# A nanobody against a MaoC-like dehydratase domain protein

Our target was a *Virgibacillus dokdonensis* protein annotated as containing an N-terminal MaoC-like dehydratase domain. The sequence used may cover just one domain.

Target sequence: MRYRQQIKLTNAWIKRYAQSIGAPLQQKNNAFIAPSTMPTIFWQCFPNPPLHNCVVIHGSQQFIYSKPLVSGMVLDCELTLVKRKKLDTYTFFVFELTCKYNNCICVVSTITLKQVGVSTEVKSNK

Starting nanobody: EVQLLESGGGLVQPGGSLRLSCAASGRISDLNKVAWFRQAPGKERELVSEISINDIIYYADSVKGRFTISRDNSKNTLYLQMNSLKPEDTAVYYCNAQRLRRGVQRAYWGQGTLVTVSS

Predicted starting complex, target first:
């Protein structure tokens, strides 16, 4: 499975992400530098109907940078499902995310997700 | 912790329009993704449209050009404007939200609102 999405790095999004992880906000040449872990949340920019009805836990993450991500970039991103393994109580996913700017790779990220059970927080069930 | 309540469903003739609303309890700004799903009788629930964390909007091919998703963060409300309705749009429409906190993503669902497109 392979998904493509353009992802715009805005000042507001980088600021919000940095705040959420307690990271200092770094600047270079009037642009904010995305914290190095920020690609962790890019997979949520892709349609993911199978995961919408479940609890997902972020597992291990690996990032290989060639160029830092900065505000103002519009990234051409590709998300690839590399591995899927169904176990008794959860399903294990490995995704590879490649983000390019001006046709040059900026970061390749490996993201492990653990789907645990089914979310049942539906108001109508009461 | 997040409650979603849909409204605006009803009976409409083919070619007609409806606007669905989904009121959220709690802060909609804490939500990574908000979406509309639908489920026709005897079918699996399917994604209709969503607004993702980066304000990226997705539409299913079957509704492109006819449906418009939007949100108003100040009112904690998600909308679906449905135009040029067809009988195959008949379904229960569900509001959905996803929240990522401390590495755990959870989904929340509304109770649904029925849309019937029939002459």
């Amino acid at each position: 499975m392979r998904y493509r999405q353009q992802i715009k790095l805005t000042n507001a999004w980088i600021k919000r992400y940095a705040q959420s992880i307690g990271a200092p906000l770094q600047q270079k040449n009037n642009a904010f530098i995305a914290p190095s872990t920020m690609p962790t949340i890019f997979w949520q920019c892709f349609p993911n109907p199978p995961l919408h009805n479940c609890v997902v836990i972020h597992g291990s993450q690996q990032f290989i940078y060639s160029k830092p991500l900065v505000s103002g970039m519009v990234l051409d991103c590709e998300l690839t499902l590399v591995k899927r393994k169904k176990l008794d109580t959860y399903t294990f996913f490995v995704f590879e995310l490649t983000c390019k700017y001006n046709n040059c790779i900026c970061v390749v990220s490996t993201i492990t997700l653990k789907q645990v059970g089914v979310s049942t927080e539906v108001k109508s069930n009461k | 912790e997040v409650q979603l309540l849909e409204s605006g469903g009803g009976l409409v003739q083919p070619g007609g329009s409806l606007r669905l609303s989904c009121a959220a309890s709690g802060r909609i700004s804490d939500l990574n993704k908000v979406a509309w799903f639908r489920q026709a009788p005897g079918k699996e629930r399917e994604l209709v449209s969503e607004i993702s964390i980066n304000d990226i909007i997705y539409y299913a091919d079957s509704v492109k050009g006819r449906f418009t998703i939007s949100r108003d963060n100040s009112k904690n409300t998600l909308y679906l404007q449905m135009n040029s309705l067809k009988p195959e749009d008949t379904a229960v429409y569900y509001c959905n939200a996803q929240r990522l906190r401390r590495g755990v993503q959870r989904a929340y669902w509304g109770q649904g609102t029925l849309v019937t497109v029939s002459s």

The site spanned a helical stretch around target Gln44 and Cys45, a loop through Pro47, and His52, which led into a strand carrying Val56. The nanobody met it with all three CDR loops and some framework.

All structures and binding effects here were computed, not measured. Numbering runs sequentially along each chain, without an antibody scheme. Swapped residues are always the binder's, and the partners they touch are the target's. Each variant was built on and compared with the reference, the best design up to that point.

1. We began with K33Y, N96F and Y108S. Lys33 in CDR1 lay against Gln44 and hydrogen-bonded to Asn48 and the Phe46 backbone, while Asn96 and Tyr108 in CDR3 only grazed His52 and Glu121, respectively. The variant ranked worse. It had no reliable pose, so losing the lysine's bonds was only one possible cause.

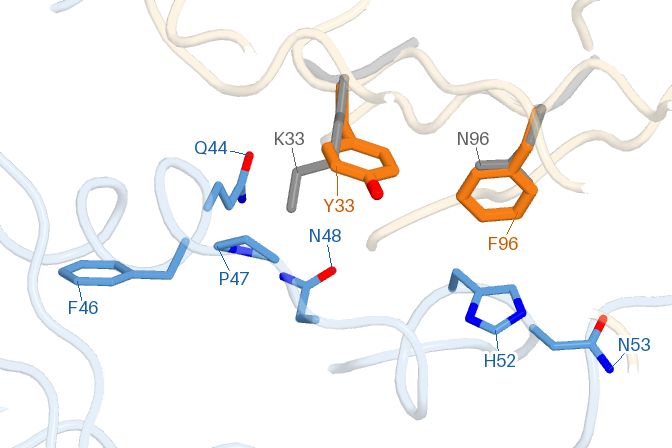
K33Y and N96F overlaid on the earlier pose near target Gln44, Asn48 and His52, with old side chains gray, new ones orange and target residues blue. Throughout, dashed lines are the polar contacts of just the one model drawn; the description keeps to bonds found in a majority of the models.

2. Y58S changed a CDR2 tyrosine that rested on Pro47. It was predicted to impair binding. No dependable pose emerged, but aromatic rings stack well on proline, and serine probably offered too little surface.

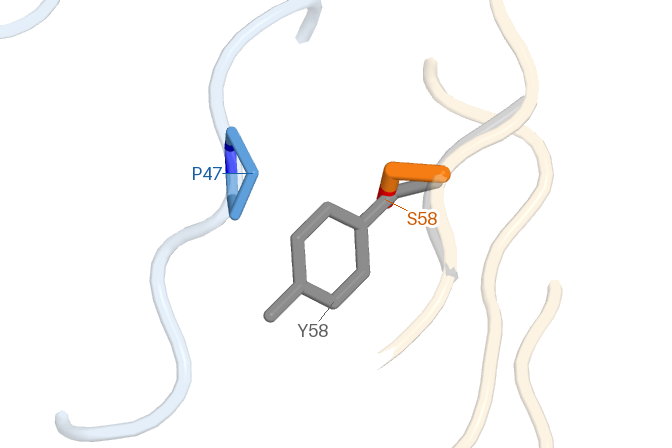
Y58S overlaid on the earlier pose beside target Pro47.

3. Next came N54S, Y58F and R106L. Asn54 in CDR2 touched Trp13 and bonded to the Lys8 backbone, Tyr58 covered Pro47, and Arg106 in CDR3 brushed Cys54 and Val55. Predicted affinity was lower. The pose was uncertain, and no swap could be singled out.

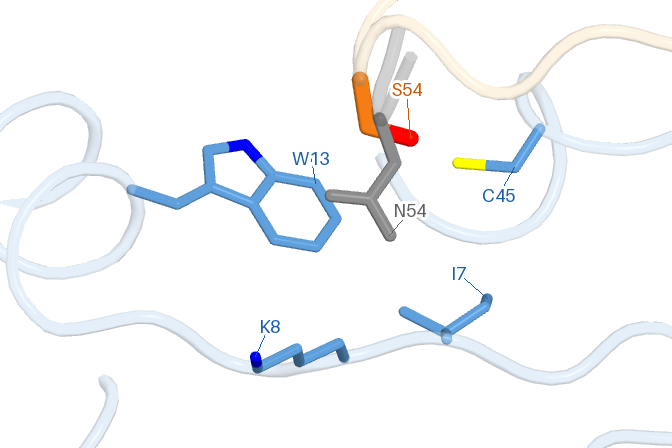
N54S with target Lys8, Trp13 and Cys45.

4. Q105L altered a CDR3 glutamine that leaned on Trp43, hydrogen-bonded to Gln44 and paired backbones with Val56. This variant ranked far better and became the reference. Leucine gave up the Gln44 bond but kept the backbone pairing and nestled among Trp43, Leu51 and Val56, a hydrophobic patch that likely preferred a nonpolar partner. Elsewhere, binder Tyr58 reached target Tyr3, and binder Leu100 left target His58.

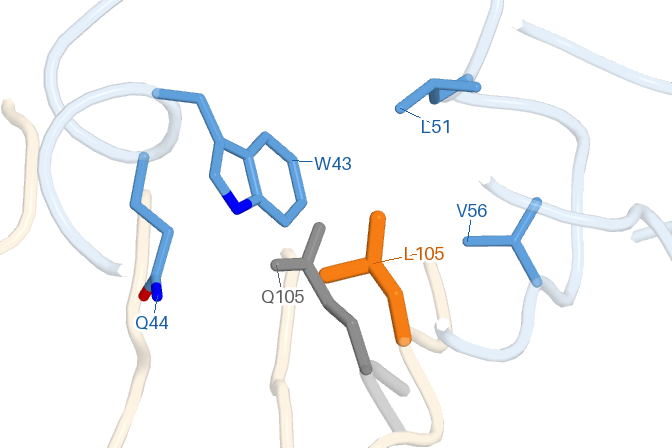
Q105L among target Trp43, Gln44, Leu51 and Val56.

5. N54I replaced an asparagine that now sat against Trp13 without its earlier hydrogen bond. The ranking was essentially unchanged, and the reference stayed. Isoleucine touched the same tryptophan, apparently an even trade.

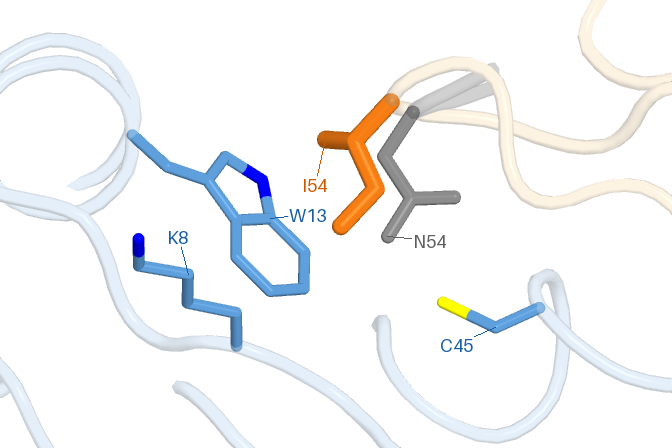
N54I near target Lys8, Trp13 and Cys45.

6. We then combined S52N, L100W and L105I. Ser52 in CDR2 touched Cys45, Leu100 in CDR3 touched Gln44, and Leu105 occupied the hydrophobic patch. The result was a poorer predicted binder. Asn52 kept Cys45 and Trp100 added Trp43, but Ile105 missed Leu51. Isoleucine's branch near the backbone may have fitted less well, though the swaps were not separated.

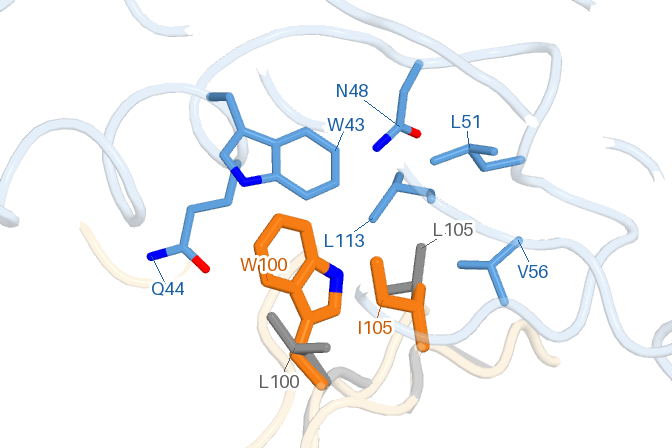
L105I and L100W with target Trp43, Gln44, Leu51 and Val56.

7. N54I returned alongside Y58W and L100Y. The old residues contacted Trp13 (Asn54), Tyr3 and Pro47 (Tyr58), and Gln44 (Leu100). Predicted affinity was about the same, so nothing was carried forward. Ile54 added Cys45, Trp58 kept both partners and Tyr100 added Trp43. Binder Lys33 and Ile53 lost contacts with target Gln44, perhaps offsetting those gains.

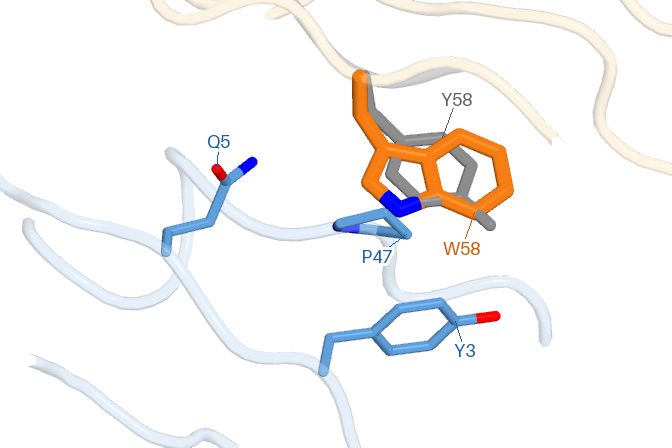
Y58W beside target Tyr3, Gln5 and Pro47.

8. Y108H changed a CDR3 tyrosine with no lasting target contact. It was predicted to destabilize the complex substantially. Histidine merely skimmed Glu121, so the contacts did not explain the loss.

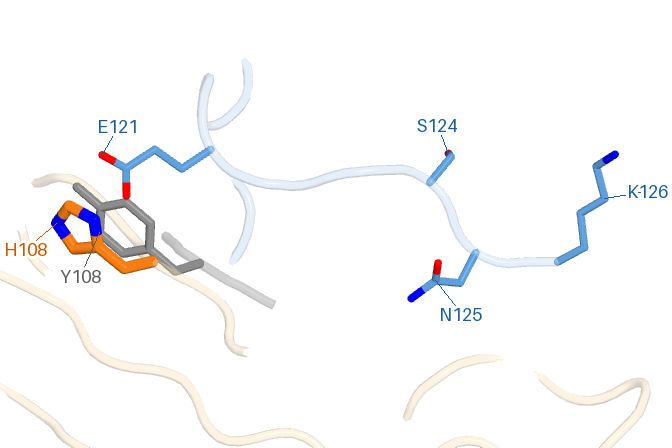
Y108H near target Glu121 and Ser124.

9. S52A removed the hydroxyl from the serine beside Cys45. The variant ranked far worse. Alanine still touched Cys45, leaving no evident cause at the interface.

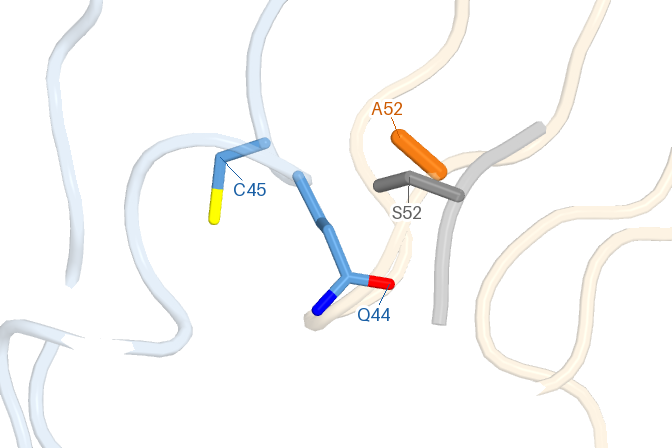
S52A with target Gln44 and Cys45.

10. Y58P put proline in place of the tyrosine spanning Tyr3 and Pro47. Predicted affinity was much lower. The variant could not be placed reliably. Proline lacks both an aromatic face and a backbone NH, so it may have cost packing and distorted the binder's strand.

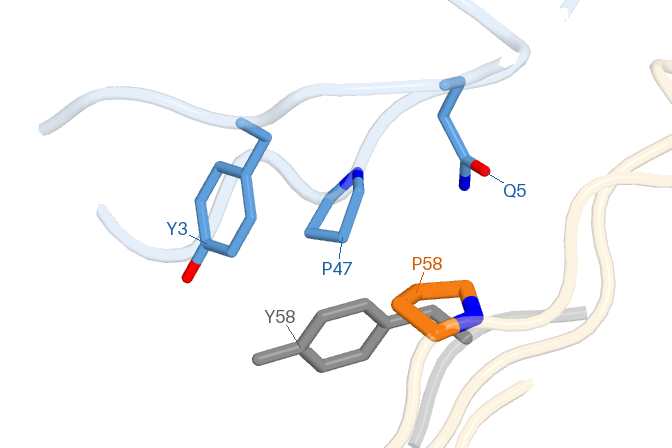
Y58P overlaid on the earlier pose near target Tyr3, Gln5 and Pro47.

11. S52A, N54I and Y58W now came together, at positions facing Cys45, Trp13, and Tyr3 with Pro47, respectively. The combination was a far better predicted binder and became the reference. Ala52 and Trp58 kept those partners, Ile54 bridged Trp13 and Cys45, and binder Asn96 gained packing and hydrogen bonding with target His52. Alone, S52A had ranked far worse and N54I had been neutral, so the swaps seemed to depend on each other, perhaps by forming a continuous nonpolar face.

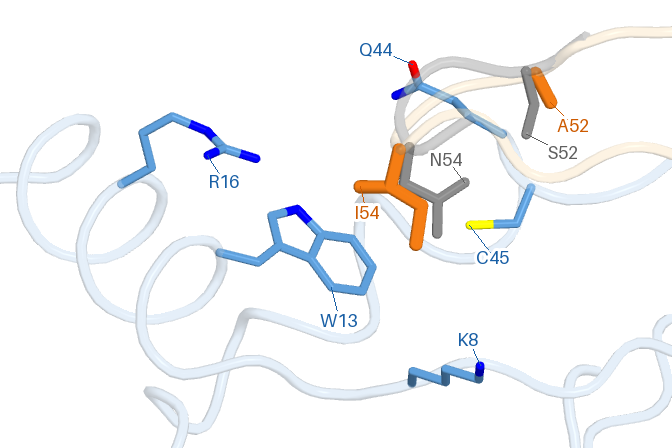
N54I and S52A near target Trp13, Gln44 and Cys45.

12. We tried N32T, A35K and L100Y. In CDR1, Asn32 hydrogen-bonded to Gln44 and Ala35 had no steady partner, while Leu100 just reached Gln44. The set was predicted to impair binding severely. Thr32 kept the bond, Tyr100 settled against Gln44 and Lys35 grazed His52. However, binder Asn96 lost target His52, and binder Trp58 lost target Tyr3. The long lysine may have crowded His52, but it was not tested alone.

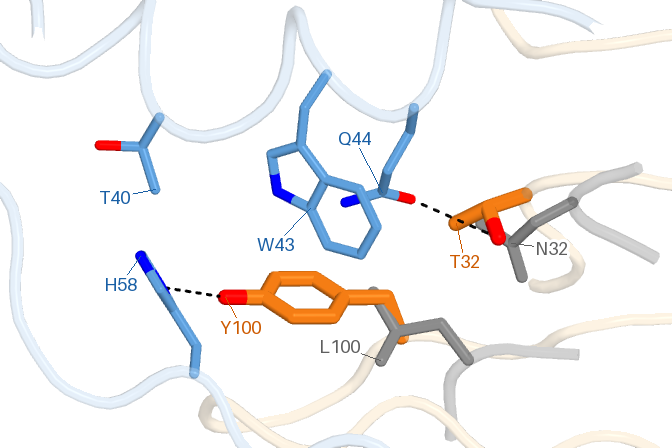
L100Y and N32T near target Trp43, Gln44 and His58.

13. I54L exchanged the isoleucine bridging Trp13 and Cys45 for its isomer. It ranked worse. Leucine retained only Trp13, suggesting that in this reference shape mattered as well as hydrophobicity.

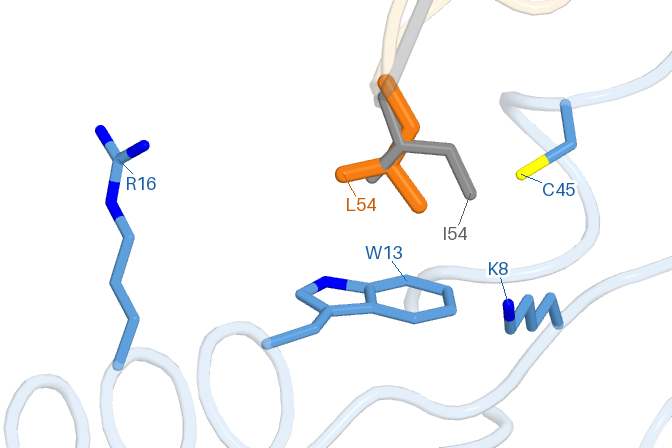
I54L with target Trp13 and Cys45.

14. L105K put a charge where leucine lay against Trp43 and Val56. This gave a much poorer predicted binder, with no trustworthy pose. Burying a lysine in that hydrophobic patch was probably costly.

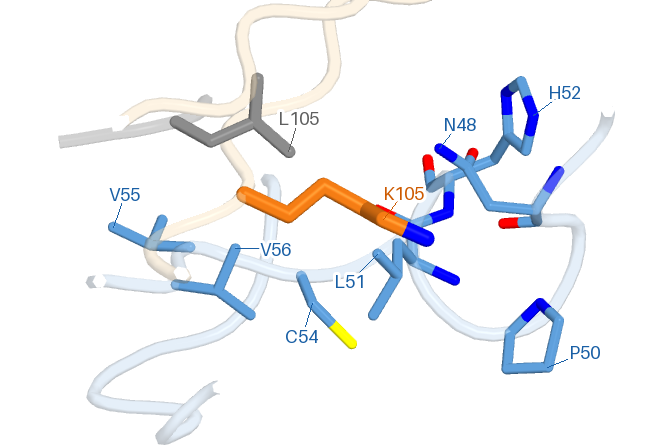
L105K overlaid on the earlier pose near target Leu51, His52 and Val56.

15. K33F, I53F and I57H followed. Lys33 bonded to the Phe46 backbone, and in CDR2, Ile53 pressed on Gln44 and Cys45 while Ile57 brushed Gln5. Predicted affinity fell sharply, and the pose was unresolved. Phenylalanine could not supply the lysine's bond, and the new rings may have been too bulky, but neither cause was isolated.

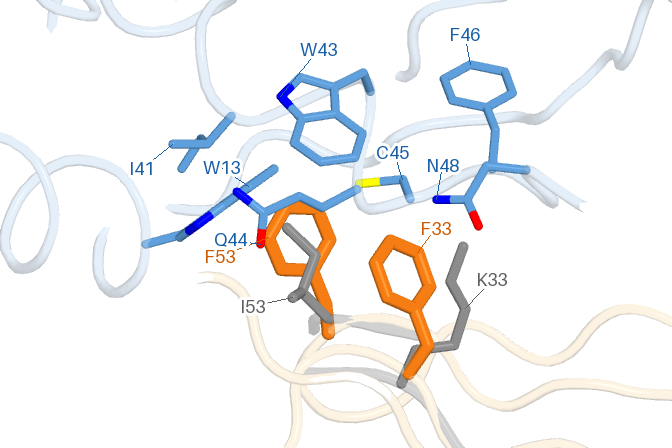
K33F and I53F overlaid on the earlier pose near target Gln44, Cys45 and Phe46.

16. N96S shortened an asparagine that lay against His52 and bonded to both its backbone and side chain. The swap was predicted to stabilize the complex, and this variant became the reference. Serine kept a hydrogen bond to His52. Binder framework residues Phe37 and Leu47 now reached target Pro49, and binder Leu105 touched target Leu51, so the smaller side chain may have allowed a closer fit.

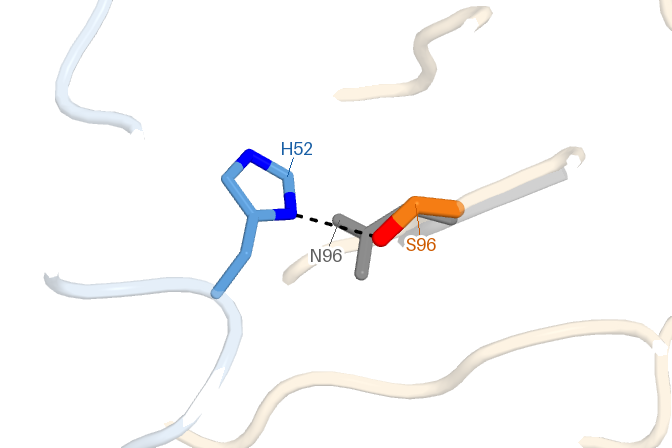
N96S beside target His52.

17. S96R, G103W and A107P all lay in CDR3. Ser96 bonded to His52, Gly103 skimmed Val56, Ile57 and His58, and Ala107 touched His52. The variant ranked far worse. Trp103 paired backbones with His58 and Pro107 spread from His52 to Val55, but Arg96 lost its hydrogen bond and the framework left target Pro49. Added bulk may have undone the close fit, though no single swap could be blamed.

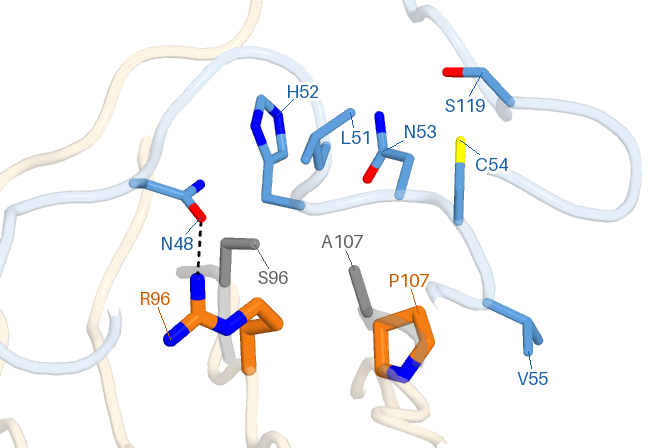
A107P and S96R near target His52, Asn53, Cys54 and Val55.

The best design overall was variant 16, carrying S52A, N54I, Y58W, N96S and Q105L. It ranked far better than the start, and its interface was predicted with confidence.

Final nanobody: EVQLLESGGGLVQPGGSLRLSCAASGRISDLNKVAWFRQAPGKERELVSEIAIIDIIWYADSVKGRFTISRDNSKNTLYLQMNSLKPEDTAVYYCSAQRLRRGVLRAYWGQGTLVTVSS

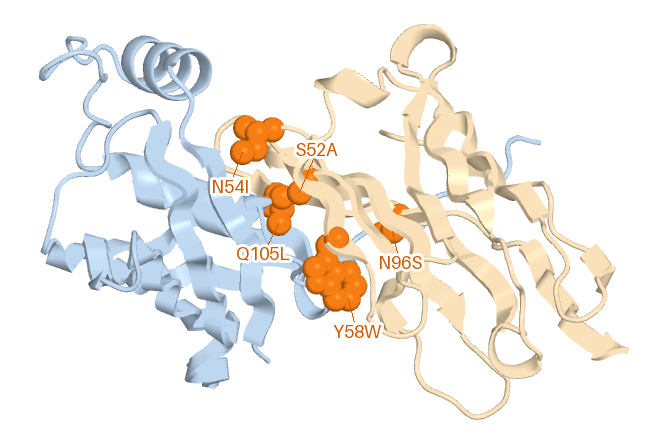
The final complex, with the target pale blue, the binder pale orange and side chains that differ from the start as orange spheres.

So what did this target want? The predictions favored leucine at binder position 105, set among target Trp43, Leu51 and Val56 with its backbone paired to Val56. In CDR2, they favored Ala52, Ile54 and Trp58 as a set: a small residue at target Cys45, a branched one bridging Trp13 and Cys45, and an aromatic ring across Tyr3 and Pro47. Facing target His52, they favored a small hydrogen-bonding residue at binder position 96. Binder Asn32 and Lys33 supplied polar links to target Gln44 and the Phe46 backbone, although neither was tested alone.

The predictions argued against lysine at binder position 105, serine or proline at 58, leucine at 54, histidine at 108, and Ala52 without its companion swaps. Combinations that put bulky residues at binder positions 33, 35 or 96 also ranked worse, and extra contacts alone did not reliably raise predicted affinity.